An antibody Fv against a Bacillales helix-turn-helix domain-containing protein

The binder covers a largely basic surface of this helix-turn-helix domain-containing protein from Bacillales: parts of two helices and the charged loop running to the C terminus. The structures and all effects on binding come from a structure prediction model and its assessment of the interface, and none is measured.

The target sequence is MNPLFHVFTSREAAKKWGLSPNTVTQWCNRGKFQEDEARKSEKVWLVTRAGMIRLTRRDEGTKKEEK

The starting design is VH: EVQLLESGPELVRLGASVKVSCKASGYTSTNLAMYWVKQSHGKSLEWIGYILRDYSYTSYNQKFKGKATLTVDKSSSTAFMHLNSLTSEDSAVYYCARSRLGSYDNQTMAYWGQGTSVTVSS VL: DIVMTQAAPSVPVTPGESVSISCRSSKSVLDDDGNNKLYWFLQRPGQSPQLLIYRASNRASGVPDRFSGSGSGTAFTLRISKVEAEDVGVYYCMQDLEEPLTFGGGTKLDVK

Predicted complex (target, then binder):
Amino acid sequence: MNPLFHVFTSREAAKKWGLSPNTVTQWCNRGKFQEDEARKSEKVWLVTRAGMIRLTRRDEGTKKEEK
Amino acid sequence: EVQLLESGPELVRLGASVKVSCKASGYTSTNLAMYWVKQSHGKSLEWIGYILRDYSYTSYNQKFKGKATLTVDKSSSTAFMHLNSLTSEDSAVYYCARSRLGSYDNQTMAYWGQGTSVTVSS
Amino acid sequence: DIVMTQAAPSVPVTPGESVSISCRSSKSVLDDDGNNKLYWFLQRPGQSPQLLIYRASNRASGVPDRFSGSGSGTAFTLRISKVEAEDVGVYYCMQDLEEPLTFGGGTKLDVK
């Protein structure tokens, strides 16, 4: 497992999980990630794939089903 | 339409193990969690855990840690639940379920398998 | 763990009448985004559970509009107007705010 492909900026994670641009940043600011799932690096939040899976119950790139 | 097809009924001895399968067909989103739920006879539903197909990421209800192990075979789109050290308390119907990710949001456990009856005999 | 309580184990009803089924949670299930993570399922005799209502008030695909959900926070109601014979079964509420996901004890709809 290459760790570089399992960490994202909060903005990048929002795009990859199909969320609005600020959603993951808001989760970070509200403390929804566990200690090992997010870290602020300078001005930018970094989040893990595991944290995103825990909060969304899906992985990136999951295709929406039309109704 | 998404269909979840579970393996057939199991009659097993005390102390043995059993493996229940759940194969997804139809719309083939591979990145949604597969949930497992237990229903003892005449009782409510208990969440066992879920597994993501692509990473084998799992989350368990603490009550079922050590009892249930969730795995997935990516090539066959099949999820598995392994129950070990069976007792009479494990006799139940076991369901797999999957959410629907719609245009607006996630509908948790929108699709259910038909259930697998596990009967533990002495 | 969030405890989900359905105070009535069964509710008798006559076809054509309306009925309400209640569910309470031991803790608010309202998330930070304003969504009540509360779900309703129907399990008809001999069948798997079927999702009826998600996020407290939204009907799942294919569910008739005689089913409606309401409530917020810790108290929720499923209303079934003009009950039909096919509505017989056990109704469960469930929360998906935090793990472990938990279900209520169920309310059996006794259609005469």

Numbering is sequential along each chain. Binder residues carry VH or VL, and unmarked residues are the target's. At the start, Arg57 is surrounded by VH Ala33, Tyr35 and Tyr50 and VL Asp96 and Glu99. VH CDR2 lies on Ile53, VH CDR3 meets Glu65, and VL CDR1 reaches Arg30. Each mutant is compared with the baseline, the best design so far.

What does VL Asp32→Ser do in CDR1? Predicted binding is unchanged, and the baseline stays. The serine still rests against Arg30 but loses the aspartate's backbone hydrogen bond. Neighbouring VL Asp31 gains a salt bridge to Lys32, while some hydrogen bonds to Glu65 go and another forms, so gains and losses may cancel.

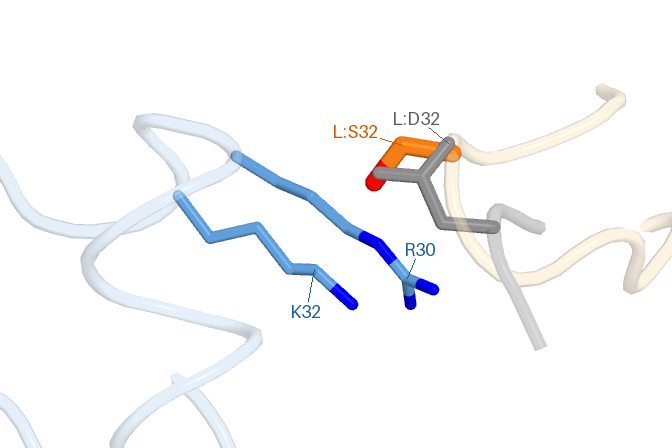
VL Asp32→Ser near Arg30 and Lys32, with the old side chain gray, the new one orange and target residues blue. These views use one predicted model apiece and draw its polar contacts as dashes; the description keeps to bonds found in a majority of the models.

What happens with VH Tyr57→Leu, VL Asp33→Tyr and VL Asp96→Glu together? The mutant is far inferior by the score and has no reliable pose. VH Tyr57 had covered Ala50 and Ile53, while VL Asp33 and Asp96 formed salt bridges with Arg30 and Arg57. A smaller side chain, a lost charge and a longer acid could each disturb the fit.

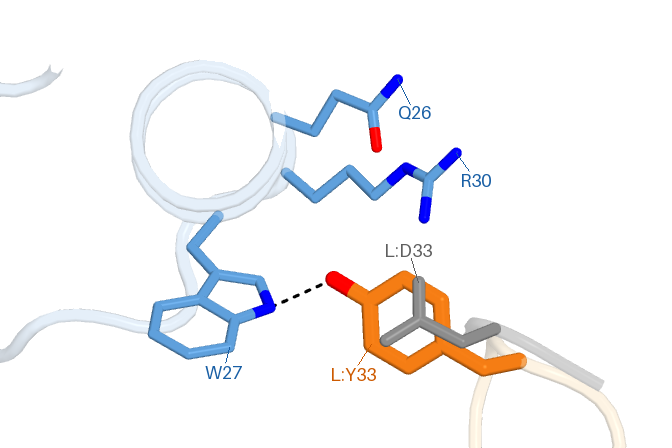
VL Asp33→Tyr with Gln26, Trp27 and Arg30.

How do VH Tyr35→Trp and VH Arg100→Asn fare? They are predicted to be deleterious. The tryptophan leans on Arg57 without the tyrosine's hydrogen bond. The asparagine only grazes Glu65, where the arginine made a salt bridge and bonded to the backbone of Glu65 and Glu66. VH CDR1 also loses contacts with Thr62 and Lys63. Either replacement could be responsible.

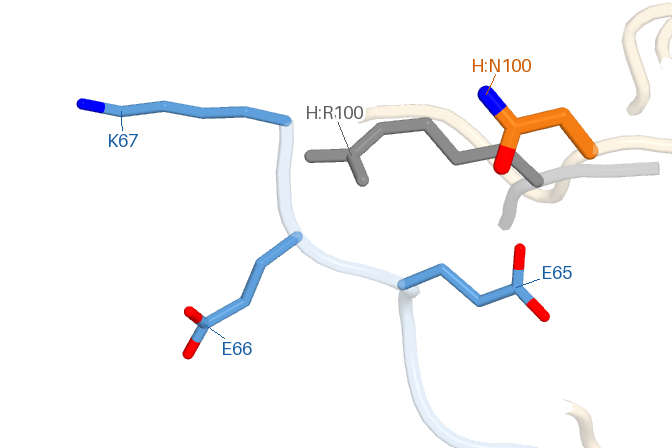
VH Arg100→Asn with Glu65, Glu66 and Lys67.

And VH Arg100→Ser with VL Leu101→Phe? Predicted binding is improved, and this becomes the baseline. The serine keeps only packing against Glu65, but the phenylalanine lies against Arg57, which the leucine hardly reached. VH Asn106 gains hydrogen bonds to the Thr56 backbone and Arg58. An aromatic face suits an arginine's flat guanidinium group, a plausible but unisolated source of the gain. The same VH CDR1 contacts vanish as in the previous mutant, so they and the VH Arg100 salt bridge appear dispensable.

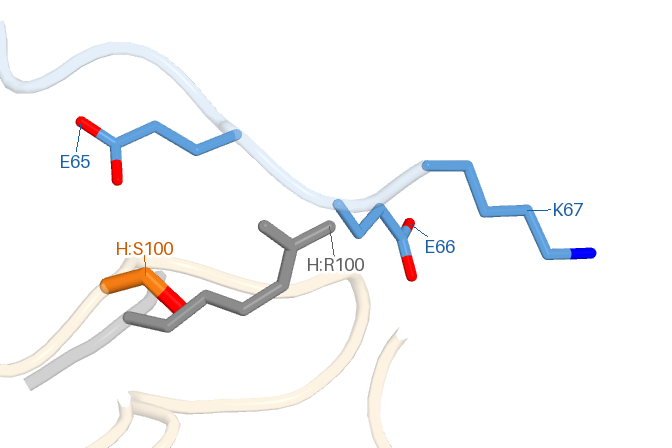
VH Arg100→Ser with Glu65, Glu66 and Lys67.

What follows from VH Ser100→Asn, Gly102→Asp and Asn106→Asp, all in CDR3? Predicted binding is sharply reduced, and the model cannot place the binder with confidence. VH Ser100 had touched Glu65, and VH Gly102 sat at the fringe of Lys64 and Glu66. Aspartate lacks the amide that lets VH Asn106 donate a bond to the Thr56 backbone, and replacing glycine may strain the loop, though neither cause is established.

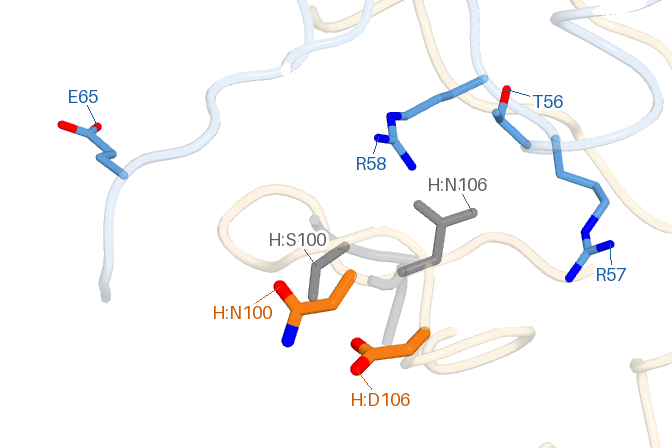
VH Asn106→Asp and VH Ser100→Asn with Thr56, Arg57, Arg58 and Glu65.

What about VH Leu52→Ala with VH Asn106→Asp? The pair is predicted to be strongly deleterious, again without a dependable pose. Alanine may be too short to reproduce the leucine's packing on Ile53 and Arg58. The aspartate recurs from the previous mutant, which makes it a suspect too, but it is not tested alone.

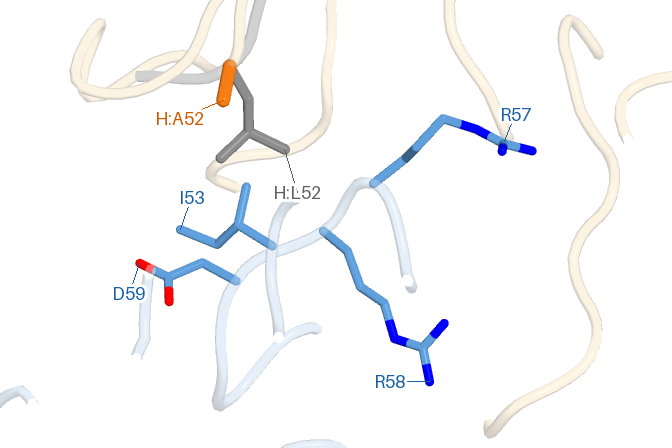
VH Leu52→Ala, laid onto the earlier design's pose, with Ile53, Arg57, Arg58 and Asp59.

Where do VH Leu32→Phe, Tyr57→Gly and Gly102→Gln lead? This mutant is much inferior by the score, and its placement is uncertain. VH Leu32 had fitted against Arg58 and Thr62, where a ring may be too bulky. Glycine strips away the side chain that covered Ala50 and Ile53, and glutamine may restrict CDR3 near Lys64 and Glu66. These effects cannot be separated.

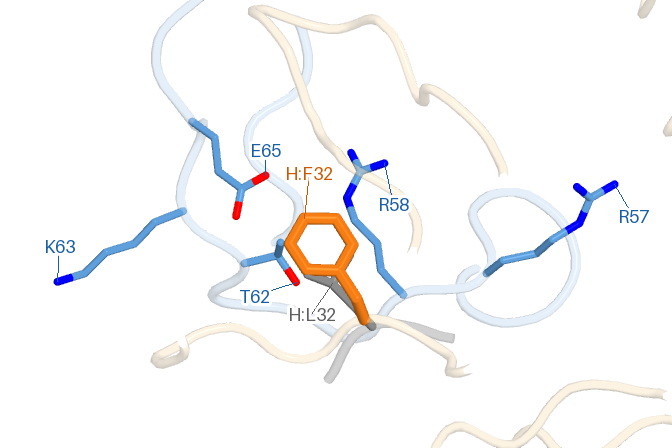
VH Leu32→Phe with Arg57, Arg58, Thr62, Lys63 and Glu65.

What is the effect of VH Arg98→Tyr, VH Gly102→Tyr and VL Phe101→Glu? Predicted binding is greatly reduced, and the binder sits differently. The glutamate swaps ring packing for a salt bridge with Arg57. However, VH Tyr98 has no stable contact to replace the arginine's salt bridge with Glu65, and VH Tyr102 merely brushes Thr62. A new charge pair evidently need not make up for other changes.

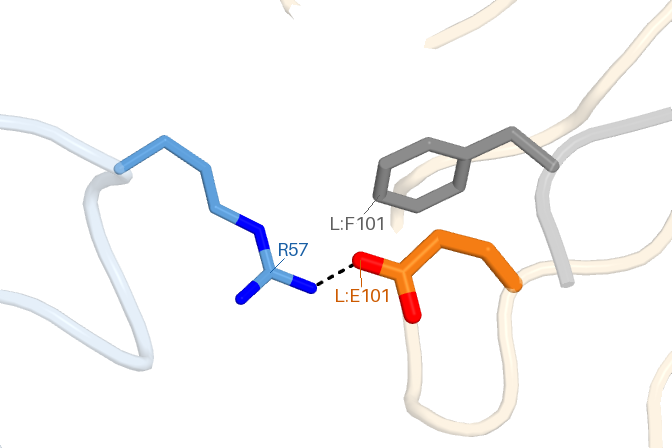
VL Phe101→Glu with Arg57.

How does the design respond to VH Leu52→Gln, Asn106→Lys and Thr108→Glu? It is inferior by the score and adopts another pose. The glutamine leaves Ile53 and Arg58 to bond with the backbone of Cys28 and Asn29. The lysine lies on Lys32, away from Thr56 and Arg58, and the glutamate trades a hydrogen bond to Arg57 for salt bridges with Arg30 and Lys32. These polar contacts seem a poor exchange for the original site.

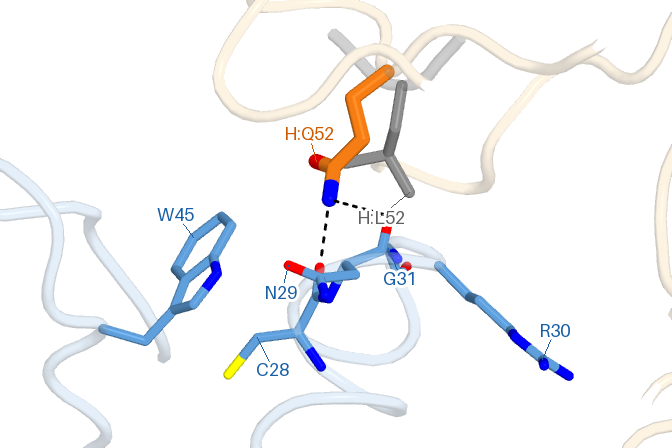
VH Leu52→Gln, the old binder laid onto the new pose, with Cys28, Asn29, Arg30, Gly31 and Trp45.

What does VH Leu52→Tyr do alone? It is predicted to be highly deleterious, leaving no trustworthy pose. Here the loss belongs to a single position. The space the leucine occupies against Ile53 and Arg58 is probably too tight for a large ring with a polar tip.

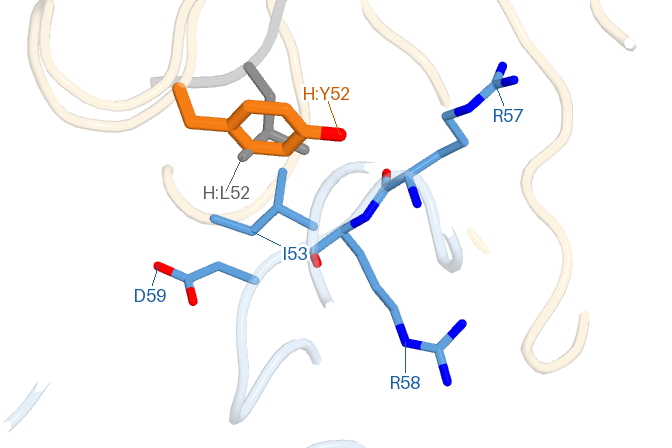
VH Leu52→Tyr with Ile53, Arg57, Arg58 and Asp59.

What comes of VH Ser103→His with VL Asp96→Gly? Predicted binding is severely reduced, and no clear pose emerges. VH Ser103 had hydrogen bonded to Glu66, while VL Asp96 both packed against Arg57 and paired with its charge. Glycine can supply neither side-chain interaction, a likely cost, although the bulkier histidine may contribute.

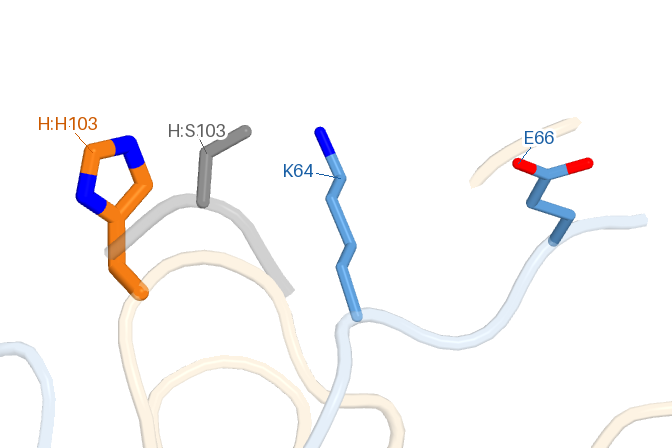
VH Ser103→His with Lys64 and Glu66.

And VH Leu52→Val alone? It is superior by the score and is carried forward. Valine keeps the packing on Ile53 and Arg58 and adds Arg57, against which VH Tyr35 now packs too. A compact, branched hydrophobe presumably lets the surfaces settle closer. This fits the result with tyrosine and, less directly, the mutants containing alanine or glutamine.

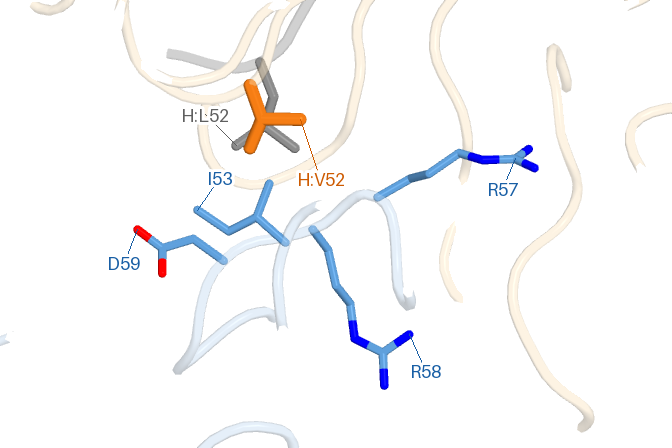
VH Leu52→Val with Ile53, Arg57, Arg58 and Asp59.

What difference does VH Tyr27→Trp make in CDR1? It is predicted to be neutral and is not kept. The tyrosine lay against Glu65, whereas the tryptophan has no lasting target contact. Elsewhere, VH Thr108 gains a hydrogen bond to Arg57. Packing at this edge of the interface seems to matter little.

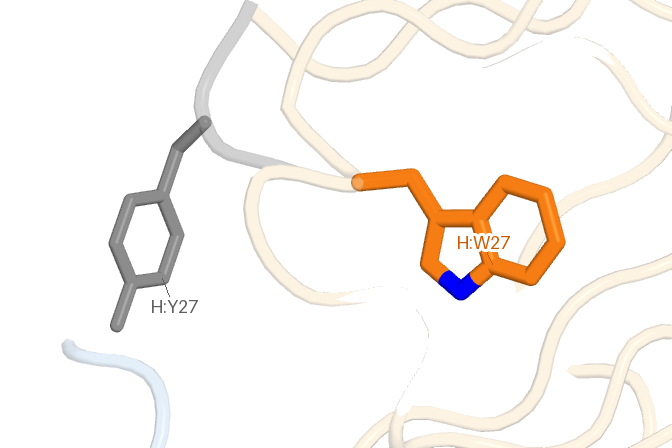
VH Tyr27→Trp, the old binder laid onto the new pose, with no target residue close enough to draw.

What happens when VH Ser99→Ala and VH Thr108→Pro accompany VL Asp32→Ser? Predicted binding is improved, and all three enter the baseline. The VH residues lose faint contacts with Glu65 and Arg57 respectively, and VL position 32 remains marginal to Arg30 and Lys32. VL Asp31 gains a salt bridge to Lys32, and VL Asp33 packs against that lysine, while VH Tyr35 and Val52 stop packing on Arg57. The direct contacts do not explain the gain. Loop shape may, since proline stiffens a backbone, but the serine alone was neutral earlier and no replacement can take the credit.

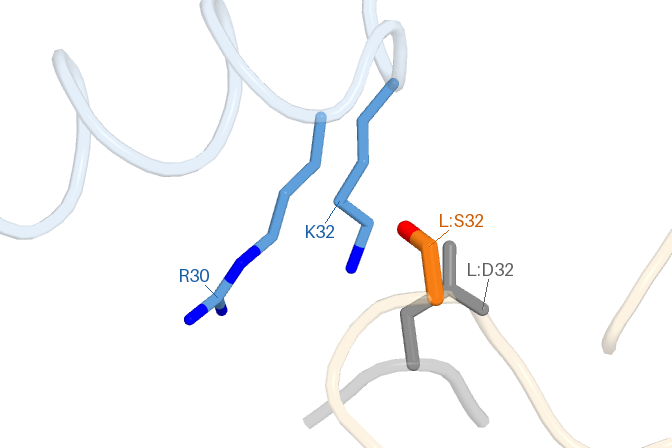
VL Asp32→Ser with Arg30 and Lys32.

How do VH Tyr27→Ile and VH Tyr111→Leu compare? Predicted binding is essentially unchanged, so the baseline stands. Both tyrosines only skimmed Glu65, and neither aliphatic side chain holds a steady contact. Apparently neither ring is needed here.

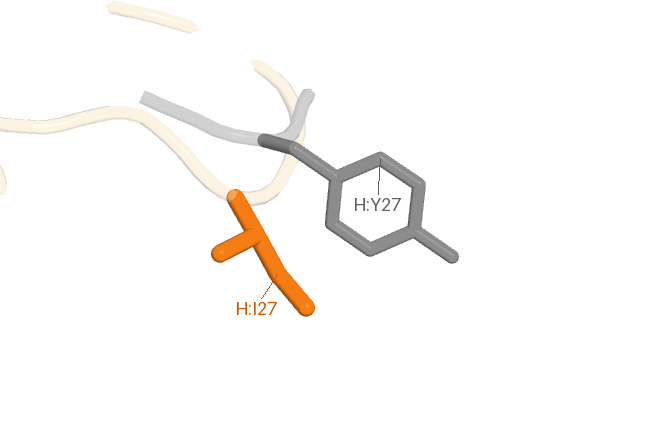
VH Tyr27→Ile, the old binder laid onto the new pose, with no target residue near enough to show.

What results from VH Asn31→His with VH Val52→Leu? The mutant is far inferior by the score. The histidine preserves the backbone hydrogen bond and packing with Asp59 and also touches Thr62. The leucine adds Asp59 to its contacts with Ile53 and Arg58, while VH Tyr57 loses Ala50. Restoring leucine reverses an earlier gain and may crowd the site, but these modest shifts do not explain so large a drop.

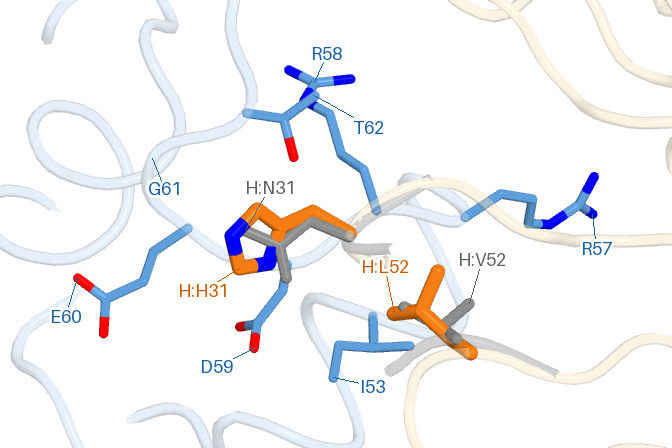
VH Asn31→His and VH Val52→Leu with Ile53, Arg57, Arg58, Asp59, Glu60, Gly61 and Thr62.

The best design overall carries VH Leu52→Val, Ser99→Ala, Arg100→Ser and Thr108→Pro, with VL Asp32→Ser and Leu101→Phe. It is far superior to the start by the score, and its interface is predicted with confidence.

Its sequence is VH: EVQLLESGPELVRLGASVKVSCKASGYTSTNLAMYWVKQSHGKSLEWIGYIVRDYSYTSYNQKFKGKATLTVDKSSSTAFMHLNSLTSEDSAVYYCARASLGSYDNQPMAYWGQGTSVTVSS VL: DIVMTQAAPSVPVTPGESVSISCRSSKSVLDSDGNNKLYWFLQRPGQSPQLLIYRASNRASGVPDRFSGSGSGTAFTLRISKVEAEDVGVYYCMQDLEEPFTFGGGTKLDVK

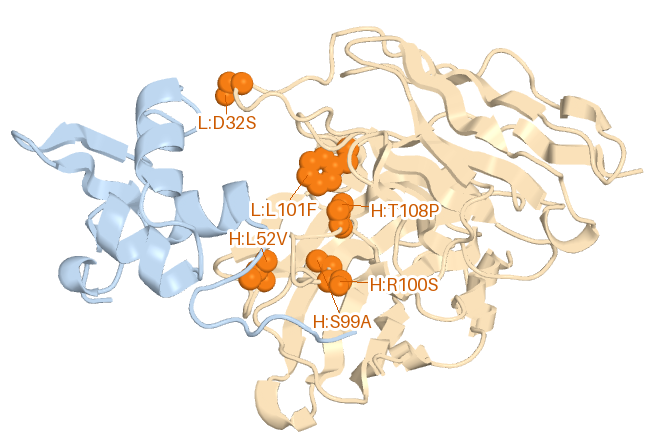
The whole final complex, with the target pale blue, the binder pale orange and the side chains that differ from the start as orange spheres.

What, then, does this target want? The predictions favor enclosing Arg57 with aromatic and acidic side chains: VH Tyr35 and Tyr50, and VL Phe101 and Asp96. Backbone hydrogen bonds from VH Asn31 and Ala33 hold Asp59 and Arg57. Ile53 and Arg58 suit a compact hydrophobe at VH position 52, the clearest single lesson, with VH Tyr57 covering the adjoining helix.

Around that centre, the favored design places VL Asp31 and Asp33 against the basic patch of Arg30 and Lys32. It meets Glu65 with VH Arg98, Ser100 and the Leu101 backbone, and the Thr56 backbone with VH Asn106. VH positions 27 and 111 and VL position 32 appear tolerant. The predictions argue against a bulky ring at VH position 52 and, less certainly because those replacements come in groups, against changing VH Tyr57, Gly102 or Asn106 or VL Asp96, or trading established packing for new charge pairs.